# Side-chain changes in a minibinder against 6-carboxy-5,6,7,8-tetrahydropterin synthase

A histidine in a surface loop marks the site considered here on 6-carboxy-5,6,7,8-tetrahydropterin synthase from Alphaproteobacteria. A helical minibinder of 70 residues lies across this histidine and the neighbouring loops and strands. All structures and effects on binding are computed estimates, not experimental measurements.

Target sequence: MLIYKDFTFDSAHVLEGYDKTHPYGRVHGHSFRARVWIKGNPESKNSMITDLGFIDKECENVKVLLDHNTLNNVDGLTNPTLEGLCIFIWKKLIIKFSDLNKIEVHRDQSGEGCIYHGPEKN

Starting binder: MSLLERLYDAYVDALPYDPHFAGVYLTLARKEAERIGRRARGRRLSRRERRHLRRMRRLWRAAGLPPPRR

Predicted starting complex, target first:
Amino acid sequence: MLIYKDFTFDSAHVLEGYDKTHPYGRVHGHSFRARVWIKGNPESKNSMITDLGFIDKECENVKVLLDHNTLNNVDGLTNPTLEGLCIFIWKKLIIKFSDLNKIEVHRDQSGEGCIYHGPEKN
Amino acid sequence: MSLLERLYDAYVDALPYDPHFAGVYLTLARKEAERIGRRARGRRLSRRERRHLRRMRRLWRAAGLPPPRR
């Protein structure tokens, strides 16, 4: 069984290596939608997996780091790309939800998104 | 051009067409001005830094908004 929670954030970034007169040197602002998937285990006694209030709180804690922020200034965000955002959100949430299944990040206005299933097992 | 100047320019450019995101850019500009102020706290500002902050405060006042706090 999979449970999901959505949250949105409005953020911007600047591409490095371009001066202000270059079109790529402008600030790039986007509205993003994240979807966090958590796997439920019907045999589990862990009520935190089904606790929507806890899920909501932890998603809000991540949202505060991204929403109305310049992504270039966010510690731990290596690249301000859809892929980078997925990895960032995963790293913040995996320590709270051991059954974290996948992260999605979308730019709905452009119809683009990324789905991240966590790190490869080795 | 500094990140603060780029953010303010983004605000001005967005204002007629996307008031919501113009508000986002303005919030980002305020946060960046405060970040610059925190880094500068207790140290002597360069001539370039002082000129930049004066310009930004004039732009904030022209927009009818309170200047960022130091």

The binder's first helix places Leu3 on target Thr70, and Leu7 and Ala10 on target Val27. Its second helix runs from target Asp10 and Gly29, past His68, to Asn73. Each step is compared with the reference, the best design so far, which is initially the starting binder. Changed residues always belong to the binder.

## Step 1: Ala10→Val + Leu28→Gly

Ala10→Val + Leu28→Gly is predicted to be strongly deleterious, and no reliable complex emerges. Valine adds a branch where alanine meets target Val27. Glycine removes the side chain resting on target His68 and Asn69 and may also loosen the second helix.

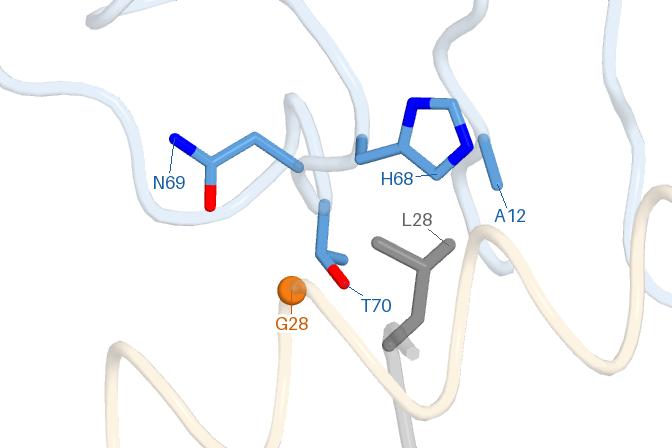
Leu28→Gly near target His68 and Asn69, with the old side chain in gray, the new in orange and target residues in blue. Here and below, any dashes link polar atoms that lie close in one sampled model; a bond that most other predictions lack is treated as absent in the text.

## Step 2: Leu7→Pro + Glu32→Lys

With Leu7→Pro + Glu32→Lys, predicted binding is much weaker, and the binder's placement is uncertain. Proline probably distorts the first helix where leucine touches target Val27. Lysine, meanwhile, cannot accept a hydrogen bond from target Asn73 as glutamate can.

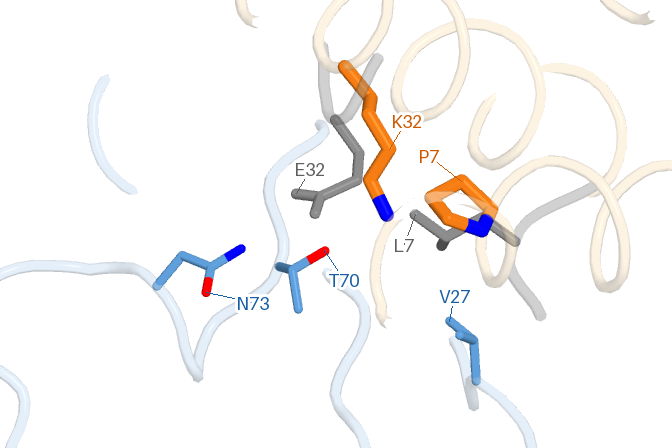
Leu7→Pro + Glu32→Lys with target Val27, Thr70 and Asn73.

## Step 3: Arg6→Tyr + Glu32→Lys

Arg6→Tyr + Glu32→Lys gives a far poorer predicted binder, with no dependable pose. Arg6 lies against target Val14 and Lys20 and hydrogen-bonds to the backbone of target Tyr18 and Gly25, an arrangement a rigid ring is unlikely to copy. Lys32 recurs here, but its own effect is not isolated.

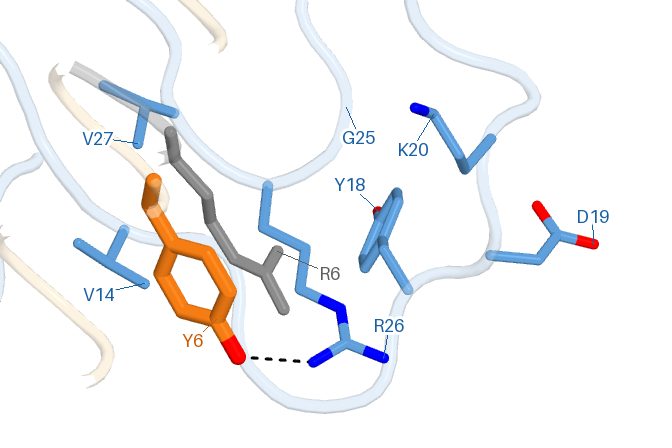
Arg6→Tyr beside target Val14, Tyr18, Lys20 and Gly25.

## Step 4: Arg6→Ile + Tyr25→Gln

The Arg6→Ile + Tyr25→Gln variant is inferior by the score. It sits differently, with Ile6 on target Val27 and without the arginine's hydrogen bonds. Gln25 preserves the tyrosine's bond to the backbone of target Gly29 but loses its contact with target Val27, suggesting that the ring matters as well as the polar tip.

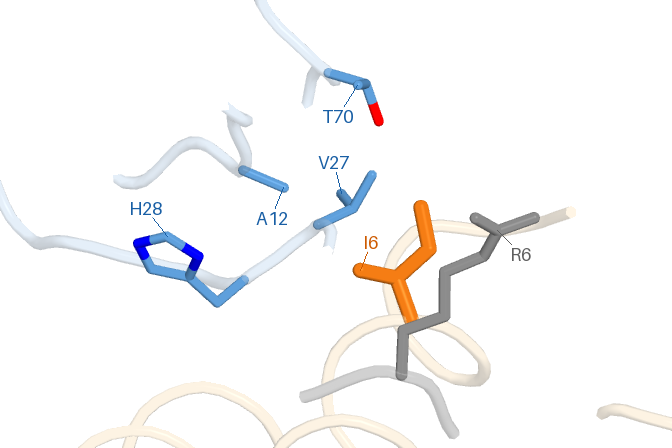
Arg6→Ile near target Val27, with the old binder superimposed on the new pose.

## Step 5: Arg6→Tyr + Glu32→Gln

Predicted binding is weaker with Arg6→Tyr + Glu32→Gln. Of the arginine's target partners, Tyr6 retains only Val14, while Gln32 still hydrogen-bonds to target Asn73. Since step 3 also carries Tyr6, glutamine appears better tolerated than lysine at position 32, perhaps because it can still accept that bond.

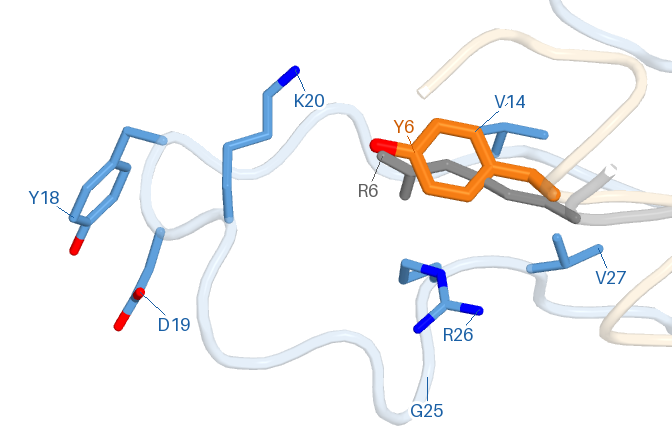
Arg6→Tyr with target Val14 and the loop from Tyr18 to Val27.

## Step 6: Met1→Trp + Val24→Leu

Met1→Trp + Val24→Leu is predicted to be deleterious. Met1 only grazes target Lys20, and tryptophan finds no lasting partner. Leu24 touches target Asp10 and His68 as valine does, but binder Phe21 loses target Asp10 and binder Lys31 loses its hydrogen bond to target Asn69. The longer side chain may nudge the helix away.

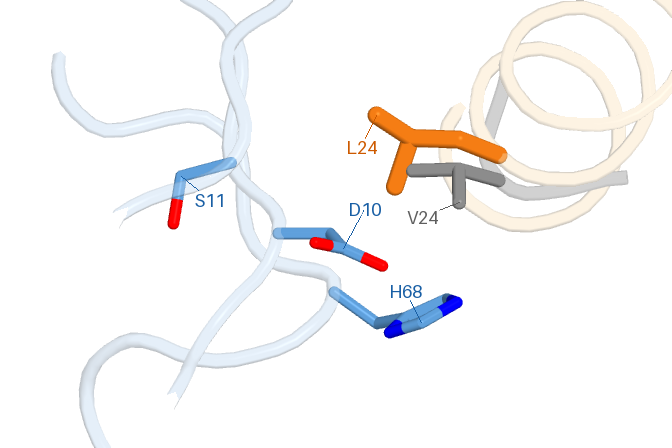
Val24→Leu beside target Asp10, Ser11 and His68.

## Step 7: Met1→Asp + Tyr25→Trp

Met1→Asp + Tyr25→Trp is far inferior by the score and yields no trustworthy pose. Because Met1 is peripheral, position 25 is the likelier cause. Tryptophan is bulkier and lacks the hydroxyl suited to bonding with the backbone of target Gly29.

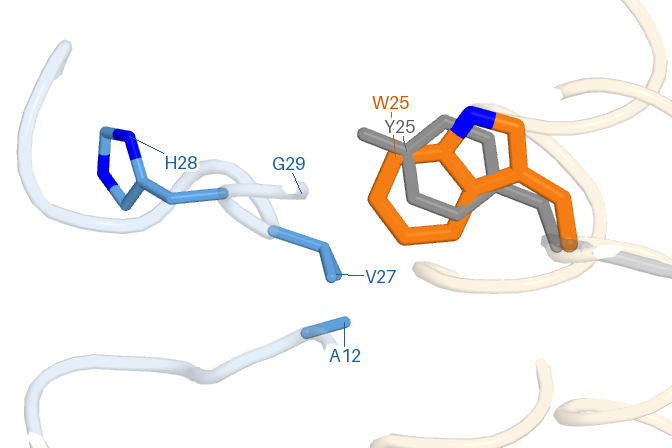
Tyr25→Trp next to target Val27 and Gly29.

## Step 8: Phe21→Asp + Tyr25→Arg

For Phe21→Asp + Tyr25→Arg, predicted binding is much weaker, and the arrangement of the chains is unresolved. Phe21 covers target Asp10, Gly29 and His30, and Tyr25 continues that cover to target Val27. Charged replacements probably suit this surface poorly, and Asp21 may also repel target Asp10.

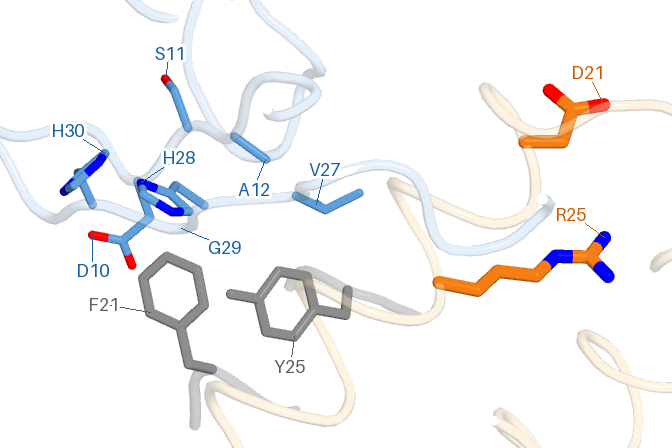
Phe21→Asp + Tyr25→Arg with target Asp10, Val27, Gly29 and His30.

## Step 9: Tyr25→His + Arg35→Asn

Tyr25→His + Arg35→Asn makes a much poorer predicted binder, which cannot be placed with confidence. Histidine is aromatic but may be too short to reach the backbone of target Gly29. Asparagine likewise lacks the length of the arginine that rests on target Asn73.

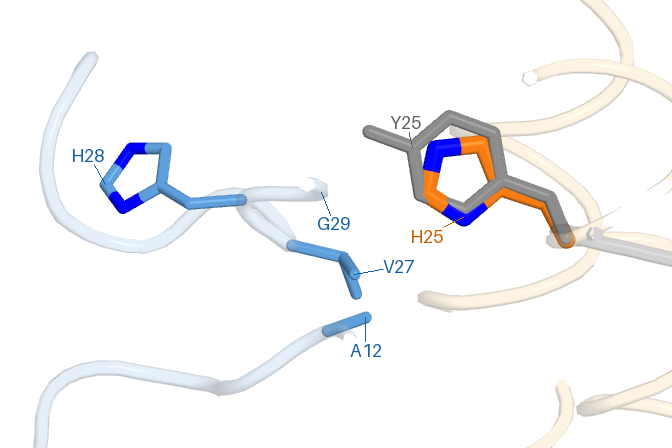
Tyr25→His near target Ala12, Val27 and Gly29.

## Step 10: Phe21→Leu + Leu28→Trp

The pair Phe21→Leu + Leu28→Trp is predicted to be severely deleterious, leaving the binding mode uncertain. Leucine is hydrophobic but offers no flat face to target Gly29 and His30. Tryptophan may crowd target His68 and Asn69, which Leu28 already touches.

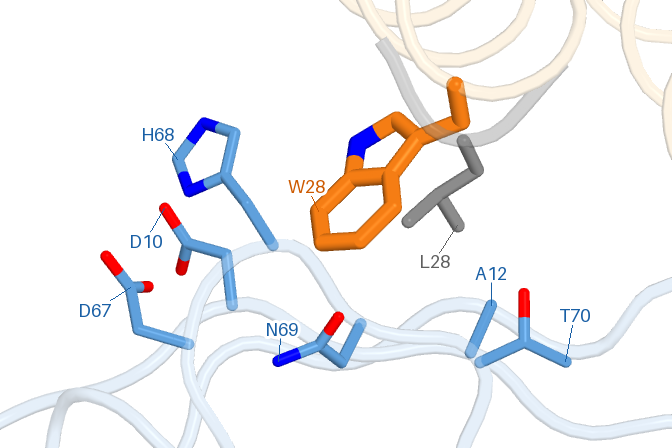
Leu28→Trp near target His68 and Asn69, with the variant superimposed on the earlier design's pose.

## Step 11: Leu15→Ala + Leu28→Ala

Leu15→Ala + Leu28→Ala is predicted to be beneficial, and this variant becomes the reference. Position 15 has no persistent target contact before or after. Ala28 keeps target Asn69 but releases His68. Elsewhere, binder His20 now packs against target Asp10, and binder Tyr25 reaches target Ala12. Binder Lys31 trades its hydrogen bond to target Asn69 for one to the backbone of target Asp67.

A small side chain that, unlike glycine, favors a helix may let the binder settle closer, although the two changes are not tested separately.

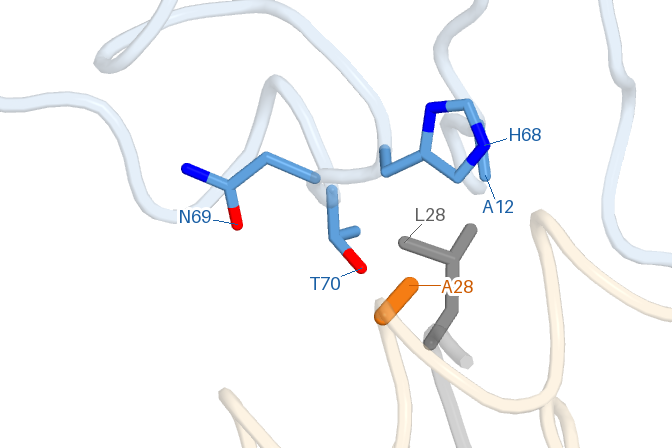
Leu28→Ala with target Ala12, His68, Asn69 and Thr70.

## Step 12: Arg6→Leu + Val24→Asn

Arg6→Leu + Val24→Asn is far inferior to the new reference by the score, with no reliable complex. Leucine cannot make the arginine's hydrogen bond to the backbone of target Gly25. Asparagine puts a polar group, less suited to a helix, where valine packs against target Asp10 and His68.

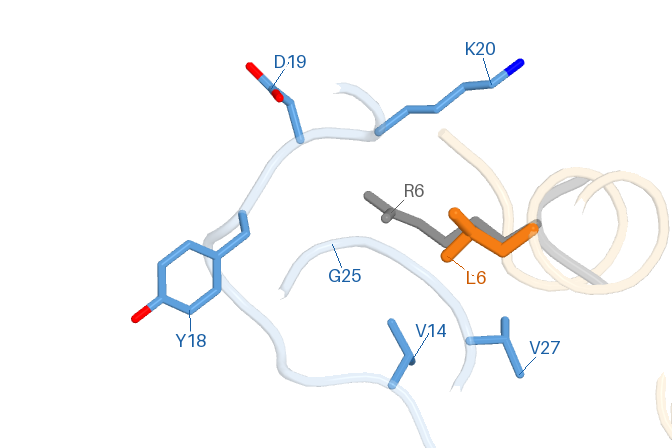
Arg6→Leu near target Val14 and Gly25.

## Step 13: Val24→His + Tyr25→Leu

Predicted binding becomes much weaker with Val24→His + Tyr25→Leu, and the pose is doubtful. Histidine may be too large beside target Asp10 and His68. Leucine gives up the ring lying over target Ala12, Val27 and Gly29, along with the backbone hydrogen bond.

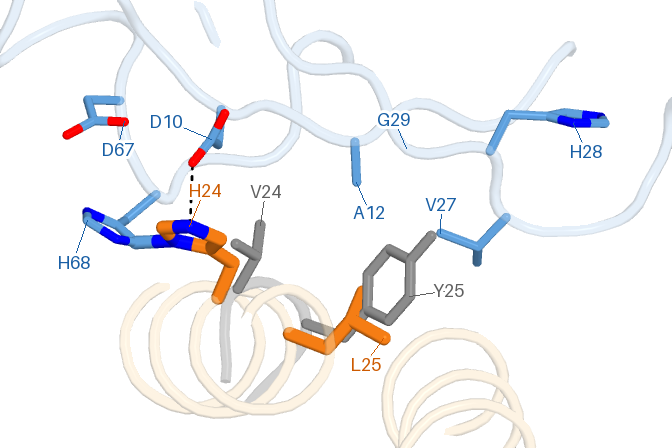
Val24→His + Tyr25→Leu with target Asp10, Ala12, Val27, Gly29 and His68.

## Step 14: Arg6→Gln + Tyr17→Ser

Arg6→Gln + Tyr17→Ser is predicted to be roughly neutral, so the reference stands. Gln6 rests on target Val27 in place of the arginine's contacts with target Val14 and Gly25, which therefore seem dispensable here. Position 17, in a binder loop, makes no sustained contact as either residue.

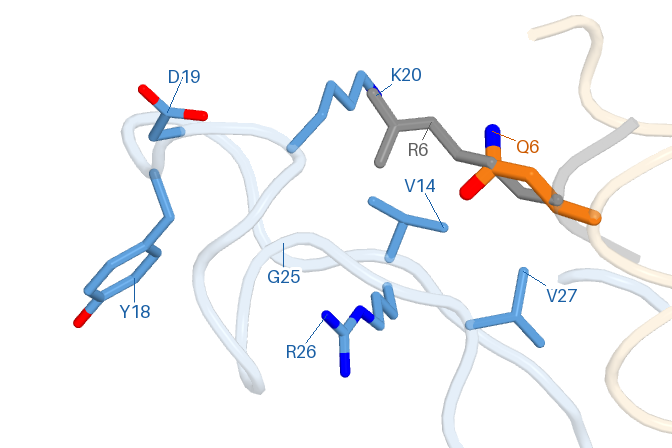
Arg6→Gln among target Val14, Gly25 and Val27.

## Step 15: Leu3→Phe + Glu32→Gln

Leu3→Phe + Glu32→Gln produces a poorer predicted binder. Phe3 leaves target Thr70 for Val14, Glu16 and Asn72, while Gln32 keeps the bond to target Asn73. Binder Glu5 replaces Met1 at target Lys20, forming a salt bridge, and binder Arg6 gains target Asp19. These additions evidently do not offset the cost, which may lie in losing Thr70 or the charge at position 32.

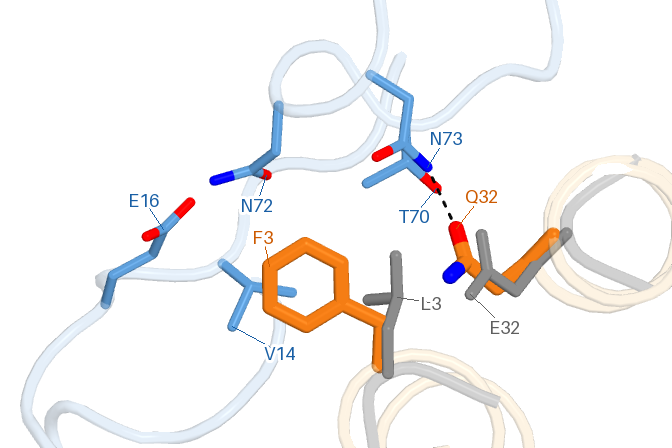
Leu3→Phe + Glu32→Gln with target Val14, Glu16, Thr70, Asn72 and Asn73.

## Step 16: Asp9→Glu + Arg35→Val

With Asp9→Glu + Arg35→Val, predicted binding is about the same, and neither change is retained. Asp9 has no steady partner, whereas the longer Glu9 forms a salt bridge with target Lys20. Val35 loses the arginine's packing and hydrogen bond with target Asn73. The effects may cancel, or both may be small.

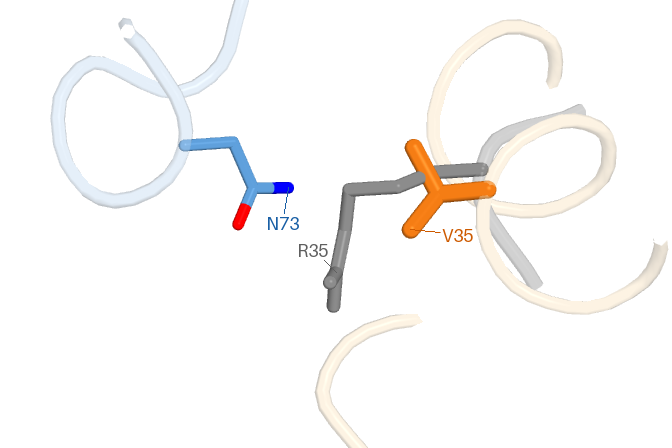
Arg35→Val near target Asn73.

## Step 17: Arg6→Gln + Glu49→Thr

Arg6→Gln + Glu49→Thr is superior by the score and becomes the reference. Gln6 again moves from target Val14 and Gly25 to Val27, and binder Met1 loses target Lys20. Position 49, in the third helix, stays off the interface. The contacts do not explain why this pair fares better than that of step 14.

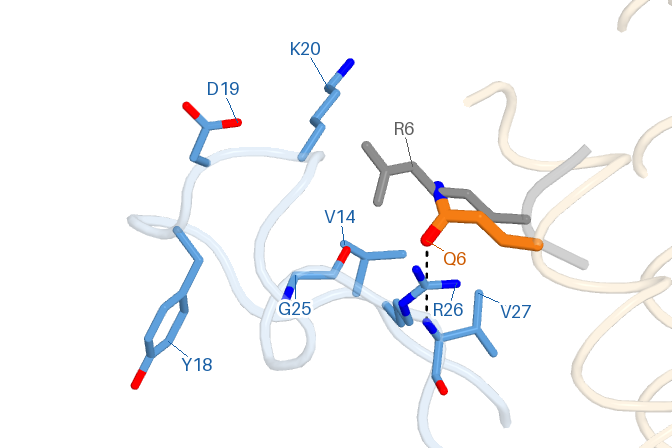
Arg6→Gln with target Val14, Lys20, Gly25 and Val27.

## The resulting design

The best design carries Arg6→Gln + Leu15→Ala + Leu28→Ala + Glu49→Thr. It is a far better predicted binder than the starting sequence, and its interface is modelled with confidence.

Final binder: MSLLEQLYDAYVDAAPYDPHFAGVYLTAARKEAERIGRRARGRRLSRRTRRHLRRMRRLWRAAGLPPPRR

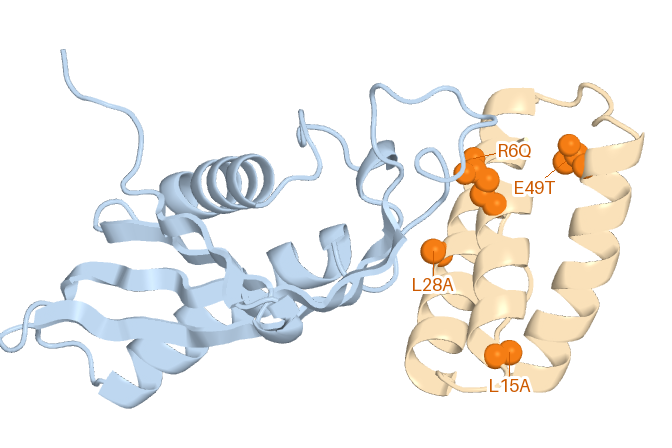
The final complex, with the target in pale blue, the binder in pale orange and the side chains that differ from the start as orange spheres.

## What the predictions favor

Because all changes come in pairs, preferences at single positions are inferences. The predictions favor a second helix with aromatic Phe21 over target Asp10, Gly29 and His30, and Tyr25 over target Ala12 and Val27, bonded to the Gly29 backbone. Between the rings, compact, nonpolar Val24 meets target Asp10 and His68. Small Ala28 suits target Asn69.

Polar binder residues line this core: His20 bonds to target Asp10, Thr27 touches target His68, and Lys31 bonds to the backbone of target Asp67 and His68. Glu32 and the apparently more replaceable Arg35 meet target Asn73. On the first helix, Gln6, Leu7 and Ala10 gather around target Val27, while Leu3 rests on target Thr70.

The predictions argue against replacing either ring, enlarging Val24 or making it polar, and putting glycine or tryptophan at position 28. Proline in the first helix, lysine at position 32, phenylalanine at position 3 and large hydrophobic residues at position 6 also appear only in poorer predicted binders.